# Tuning a minibinder against a laminin G domain protein

The target is a laminin G domain protein from Strongyloidea.

Target sequence: MHFSGLSYLEFKNEEHMNQITGDSLNMEINFKLSNSTGDDGLPKTQLLAFSGENGISGDFFRLLITQDREIQVMMNLGSGLVSLTHPSKLITSRWTRVEIVRKRRQVTLSVNDATPITTIAPGDSEQLNVYKGLFIGGMPPDSQHLDGFRGCIESIALGTVLLDHPKQATNAINIQDCDL

Starting binder: NRSEEEYEEEAREIEEQILANFGRQGYSVREALKIIMNMLGYEEEVKGMSEEEQKDFLLEIIKEDLERQ

Predicted starting complex, target first:
Amino acid sequence: MHFSGLSYLEFKNEEHMNQITGDSLNMEINFKLSNSTGDDGLPKTQLLAFSGENGISGDFFRLLITQDREIQVMMNLGSGLVSLTHPSKLITSRWTRVEIVRKRRQVTLSVNDATPITTIAPGDSEQLNVYKGLFIGGMPPDSQHLDGFRGCIESIALGTVLLDHPKQATNAINIQDCDL
Amino acid sequence: NRSEEEYEEEAREIEEQILANFGRQGYSVREALKIIMNMLGYEEEVKGMSEEEQKDFLLEIIKEDLERQ
């Protein structure tokens, strides 16, 4: 699935939302960053996945690609922000596997075969309460301060559900085929 | 319904709590602000701002959150 930077998938079905809400999350995403074609544009933080409240103080899950080409997870379970940034640099035009595992307050971020990193969410909250859908690769333009993802996503494993085709999404915007 | 002064005071308390929580995780205020601004997509807007200017920018973001309810 090709994402142009103006693309996104939206998943609203209870089947999909049940895989991310509550006391655990297991997401694996296989993607390839677009090769940079212009040095006149500084890389911006790209949105890879988002669910929950906009802003900073509500429950949310954000998966980001930073300006330094690192994977970053940001969450709020209701008792404060959790941040994990994996030190591995992403390589453009190469496939990357990212895995996020949360069990209650413990969050683990893995990038390819590099050593995983782990942290504990602050406070007593142990559940992710997100009900407004899951966005992949971007959001609607009126809601977005981040750039959309530019590249290919082969698959998203979301708990027991495999997402590998735009027809599985509630909405698929500007999604094309990647290389055959 | 809250007055602007009540929102301002609440927003300052929230900002302090957020930065203190990052401090307990071992982040400096500068590091915390960078992480927050990157997450929200304000990297370019805060470029060149001092630490104090970035805290003021964060305060405005929190106030906007509170107004949305």

Every structure and binding outcome here comes from a computer prediction rather than a measurement.

## The target's I56 loop and the region around T45 and H145

Q: Trial 1 makes I35S, L58V and D65R. Binder I35, in helix 2, rests on target M74. In helix 4, L58 grazes target I56 and D65 hydrogen-bonds to that residue's backbone. Is the variant predicted to bind less well than the starting design?

A: Yes, less well, and the model cannot place it reliably. Serine gives up a greasy contact, and arginine cannot accept a backbone hydrogen bond as aspartate can. Either could contribute.

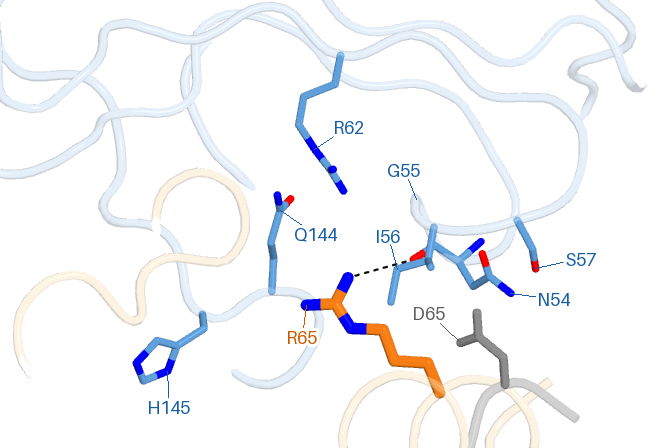
D65R near target N54, G55, I56 and S57, with the old side chain gray, the new one orange and target residues blue. Dashes in these pictures mark polar contacts in a single prediction; a bond that most other predictions lack is treated as absent in the text.

Q: Trial 2 pairs Y42K with D65E. Binder Y42, in helix 3, lies against target H145 and hydrogen-bonds to it, while D65 bonds to the target's I56 loop. Is the binder expected to hold on more or less avidly?

A: Much less avidly, it seems, with no trustworthy bound structure. Lysine lacks a ring to lay against histidine, and glutamate may overshoot the loop, but their effects cannot be separated.

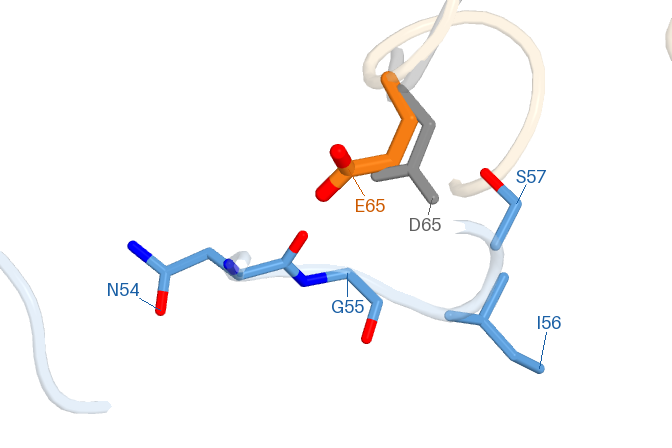
D65E, laid onto the earlier design's pose, beside target N54, G55, I56 and S57.

Q: Trial 3 makes N38V alone. Binder N38, in helix 2, only brushes target T45, Q67 and L146. Does the variant retain less predicted affinity than the best design so far?

A: No, it retains about the same, and the change is not kept. Valine settles against target T45, while binder N21 loses its hydrogen bond to the backbone of target L81. The gain and loss may cancel.

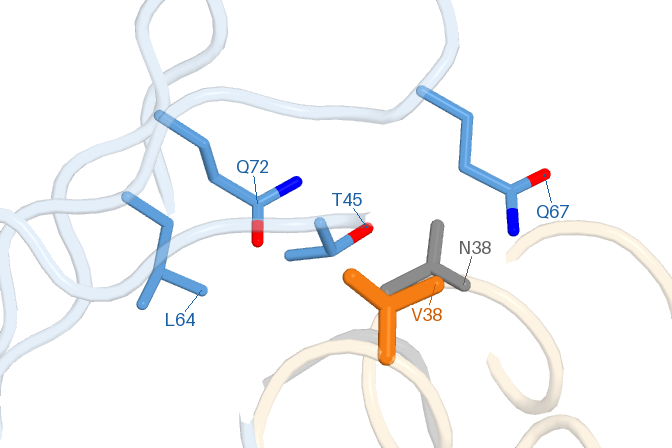
N38V with target T45, L64, Q67 and Q72.

Q: Trial 4 combines E43M and R68V. Binder E43, in helix 3, hydrogen-bonds to target T45 and leans on Q67. Binder R68 has no lasting contact. Does the modelled variant bind less well?

A: Yes, far less well, and its placement is uncertain. Methionine probably suits this polar patch poorly. Valine is also a weak helix former, so R68V could matter too.

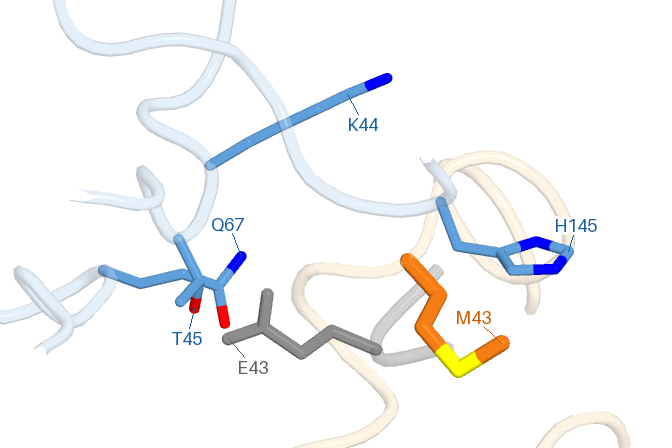
E43M, laid onto the earlier design's pose, near target K44, T45, Q67 and H145.

## Helix 2 and the target's strands

Q: Trial 5 makes I35L and I36V. In helix 2, binder I35 touches target M74 and I36 touches target I56. Does the binder bind more or less avidly in the prediction?

A: More avidly, it seems, making this the best design so far. L35 lies against target S83, V36 has no regular contact, and binder L40 now reaches target I56. Trimming position 36 may let the helix sit differently, and leucine favors a helix more than isoleucine does, but neither change is tested alone.

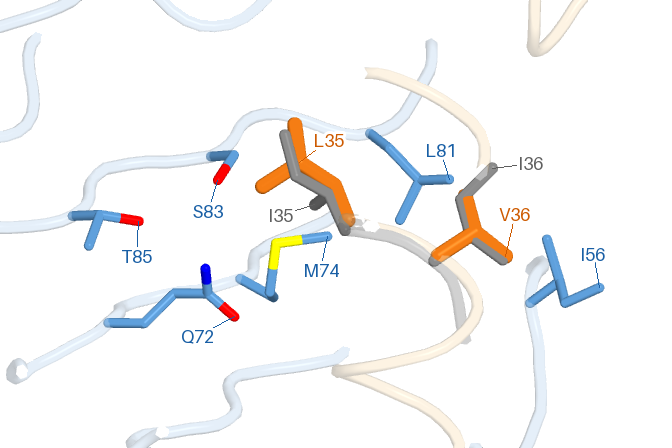
I35L and I36V with target I56, M74, L81 and S83.

Q: Trial 6 makes E13R, L35I and V36I. Binder L35 touches target S83, while V36 and helix 1's E13 stay clear of the target. Does the variant retain less computed affinity?

A: Yes, it retains less and is set aside. The isoleucines return to target M74 and I56, and binder L40 loses I56. Binder M39 trades target L81 for I56, and binder N21 loses its bond to L81. Since R13 makes no steady contact, the restored isoleucines are the likelier cause.

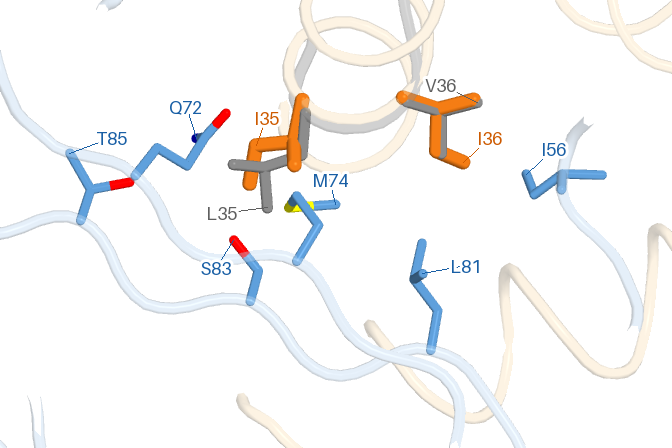
L35I and V36I with target I56, M74, L81 and S83.

Q: Trial 7 makes K34Q and L40I, both in helix 2. Binder K34 skims target D68, and L40 sits against target I56. Is the variant predicted to bind less well?

A: Yes, far less well. I40 still touches target I56 and Q34 touches nothing consistently, so the contacts explain little. A lost attraction to target D68, or awkward branching near the backbone at position 40, may be involved.

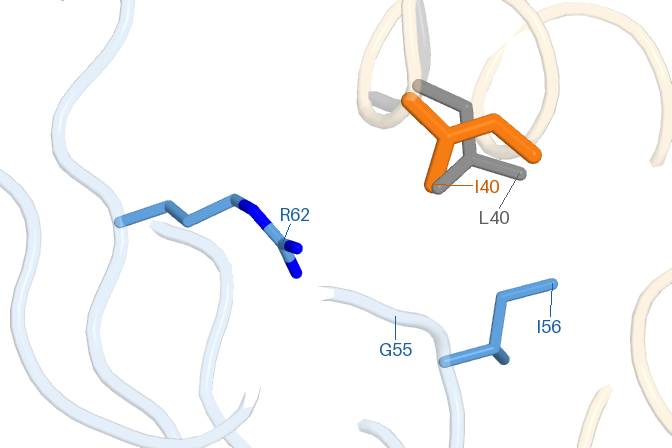
L40I with target G55, I56 and R62.

Q: Trial 8 makes L40F, G41D and E43D. Binder L40 meets target I56, and the loop residue G41 grazes target K44, H145 and L146. Binder E43 bonds to target T45 and touches Q67. Is modelled binding more or less avid?

A: Much less avid, it seems, and no dependable complex emerges. Phenylalanine adds bulk, losing glycine may strain the turn out of helix 2, and D43 shortens the reach toward the target. Any of these could be responsible.

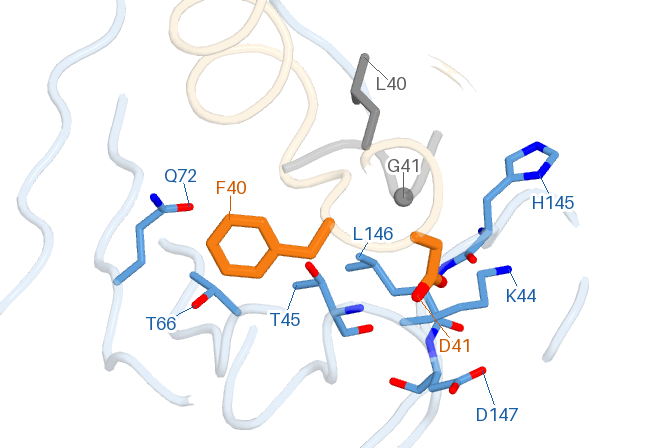
L40F and G41D, laid onto the earlier design's pose, with target K44, T45, H145 and L146.

## The target's L81 and I56 loops

Q: Trial 9 makes E13R, N21S and N38D. In helix 1, binder E13 has no target partner, while N21 bonds to the backbone of target L81 and touches P122. Binder N38 brushes target T45 and L146. Does the variant retain less predicted affinity?

A: No, it holds more and becomes the best design so far. S21 keeps N21's contacts and adds target G80. Binder Q17 gains target S79 and G80, and Q25 gains target V82, though binder M39 loses L81 and E43 loses its bond to T45.

The smaller serine may let helix 1 nestle closer to the loop. R13 remains out of contact and D38 marginal, but their charges could still contribute.

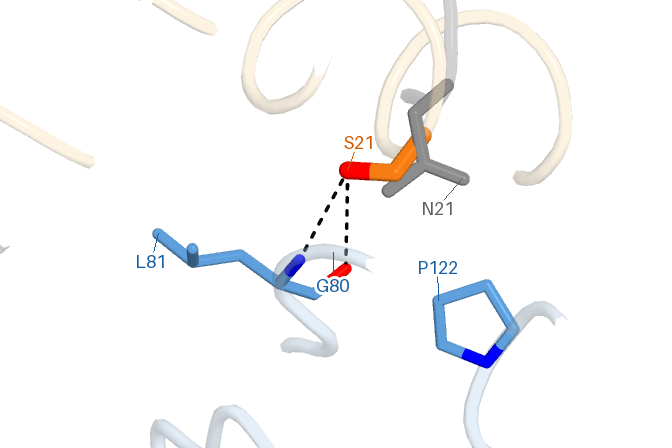
N21S with target G80, L81 and P122.

Q: Trial 10 makes F22V, L35Y and L58F. Binder F22, in helix 1, covers target M74, L81 and S83. Binder L35 now just grazes target Q72, M74 and S83, and L58 grazes target I56. Is the variant expected to bind less well?

A: Yes, far less well, despite new contacts. Y35 presses on target M74 and bonds to S83, and F58 reaches target I56. However, V22 keeps only target L81, and binder Q25 loses target V82 and its bond to the S83 backbone. The added rings may wedge the helices out of position, or valine may fit helix 1 poorly.

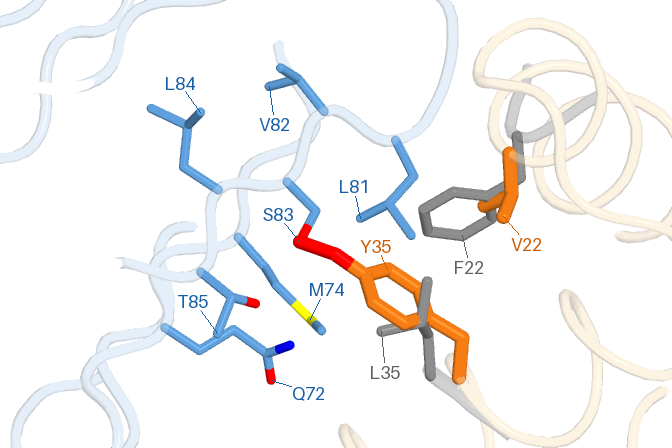
L35Y and F22V with target Q72, M74, L81, V82 and S83.

Q: Trial 11 makes I62D and L66N in helix 4. Binder I62 lightly touches target I56, and L66 lightly touches target S57. Is the binder predicted to bind more or less avidly?

A: Much less avidly, it seems. D62 hydrogen-bonds to target I56 and S57, and binder L58 gains I56, but N66 makes no lasting contact. Binder Q17 and S21 also lose their hold on the target's S79–G80 stretch. The new bonds probably cannot repay the cost of burying a charge and removing hydrophobic side chains that may support the binder's fold.

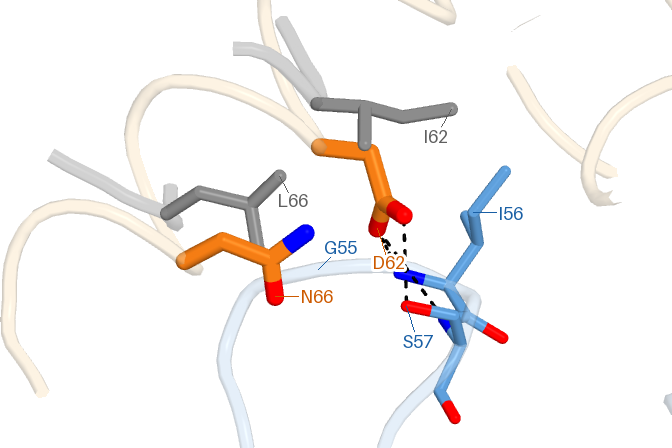
I62D and L66N with target G55, I56 and S57.

Q: Trial 12 makes F22L alone. Binder F22 spans target M74, L81 and S83. Does the variant retain less modelled affinity?

A: No, it holds more, so this is now the best design so far. L22 touches only target L81, while binder D65 gains close contact with target I56. Shedding the ring may let the whole binder seat better. V22 also kept only L81, but it came with other changes, and valine is shorter and less comfortable in a helix.

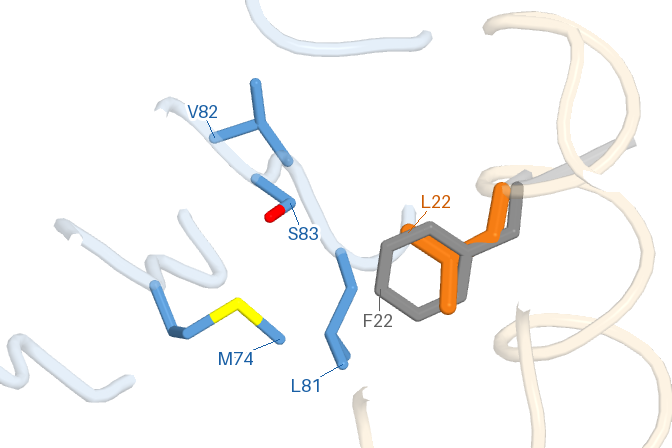
F22L with target M74, L81, V82 and S83.

Q: Trial 13 makes I14Q, Y27F and D65F. Binder I14, in helix 1, skims target S57, and the loop residue Y27 skims target S83. Binder D65 nestles against target N54, G55 and I56, bonding to the G55–S57 backbone and the S57 side chain. Is the variant predicted to bind less well?

A: Yes, far less well, with no convincing docked arrangement. Phenylalanine cannot replace aspartate's hydrogen bonds, which makes D65F the main suspect, though I14Q might also loosen the binder's core.

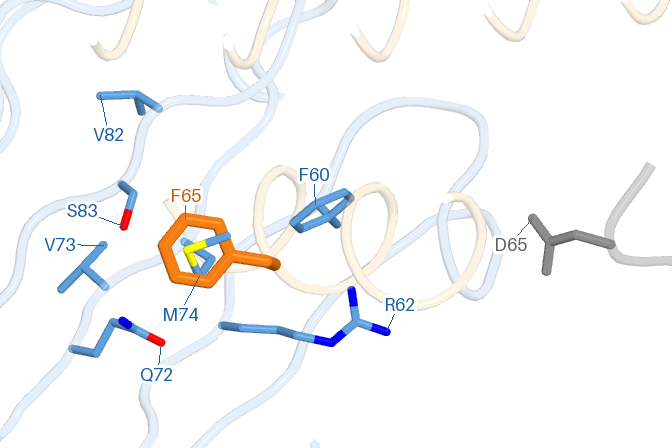
D65F, laid onto the earlier design's pose, with target F60, R62, Q72 and M74.

## The interface's rim and polar contacts

Q: Trial 14 makes S28T and E43T. Binder S28 sits in a loop without a target partner, and E43 hydrogen-bonds to target Q67. Is computed binding more or less avid?

A: Apparently neither; it looks about the same, and the changes are not kept. T28 stays out of contact, and T43 still bonds to target Q67. A suitable hydrogen-bonding group seems to matter more here than negative charge.

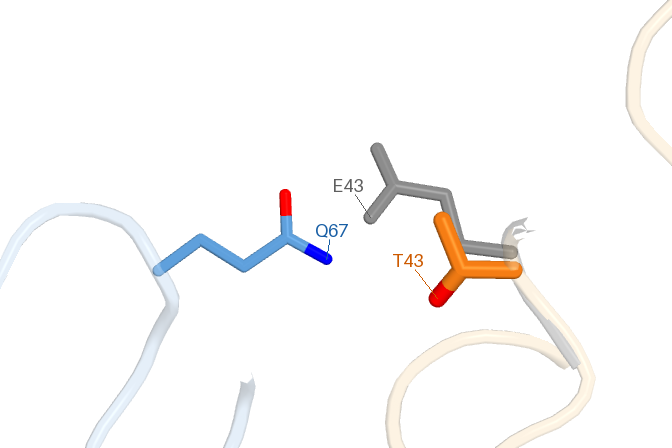
E43T beside target Q67.

Q: Trial 15 makes E9A in helix 1 and Q54L in helix 4. Neither binder residue has steady contact with the target. Does the variant retain less predicted affinity?

A: No, it retains about the same, and the best design so far stands. Binder L35 picks up target M74, but both new side chains stay off the interface, which probably explains the indifference.

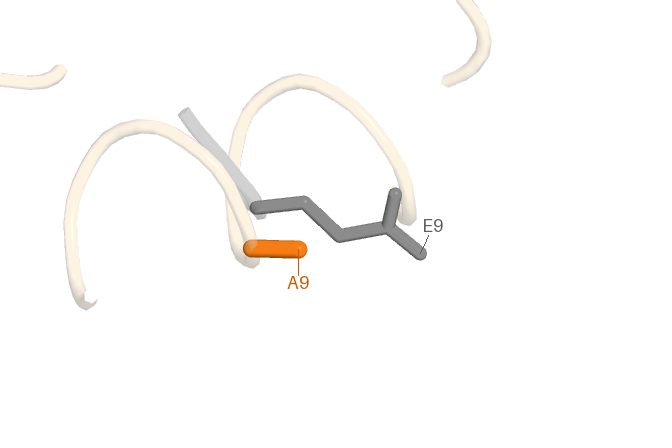
E9A, with no target residue close enough to be drawn.

Q: Trial 16 makes S21N, D38N and D65E. Binder S21 touches target G80 and P122 and bonds to the L81 backbone. Binder D38 brushes target T45 and L146, and D65 bonds along the target's G55–S57 loop. Is the variant predicted to bind less well?

A: Yes, far less well. E65 still touches target N54 and I56 but loses the hydrogen bonds, N21 loses the L81 bond, and N38 remains marginal. Binder Q17 and I18 also lose contacts, and gains at binder L35, M39 and E43 do not compensate. Longer side chains probably misplace the bonding groups at 21 and 65, though neither effect is isolated.

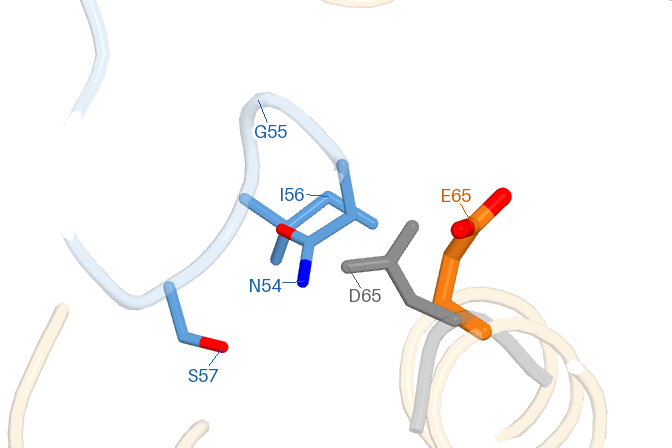
D65E with target N54, G55, I56 and S57.

## What this target wants from a binder

The best design overall comes from trial 12 and carries E13R, N21S, F22L, I35L, I36V and N38D. It is predicted to bind far better than the starting design, with a confidently modelled interface.

Final binder: NRSEEEYEEEARRIEEQILASLGRQGYSVREALKLVMDMLGYEEEVKGMSEEEQKDFLLEIIKEDLERQ

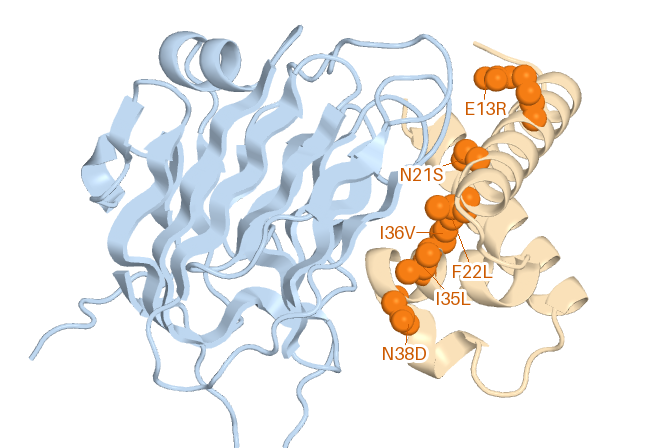
The whole final complex, with the target pale blue, the binder pale orange and side chains that differ from the start as orange spheres.

The predictions favor a hydrophobic center with moderately sized side chains. Binder M39 lies across target F60, R62, L64 and M74. Binder I18, L40 and I62 gather around target I56, while I18 and L22 meet target L81. Leucine is preferred to phenylalanine at binder position 22, and L35 with V36 is preferred to a pair of isoleucines.

Around that center, they favor polar groups that reach the target's exposed backbone. Binder D65 bonds along target G55–S57, and every variant replacing it fares worse, although always alongside other changes. Binder S21 and Q25 bond to the backbone of target L81, with Q25 also reaching S83. At the rim, binder Y42 lies against target H145, and either glutamate or threonine at 43 can bond to target Q67.

More tentatively, because these changes come in groups, the predictions argue against adding rings at binder positions 35, 40 and 58, making 62 and 66 polar, or replacing L40 and G41. They also give no reason to chase contacts for their own sake: variants with new hydrogen bonds can fare far worse, while a smaller side chain that touches less can improve predicted binding.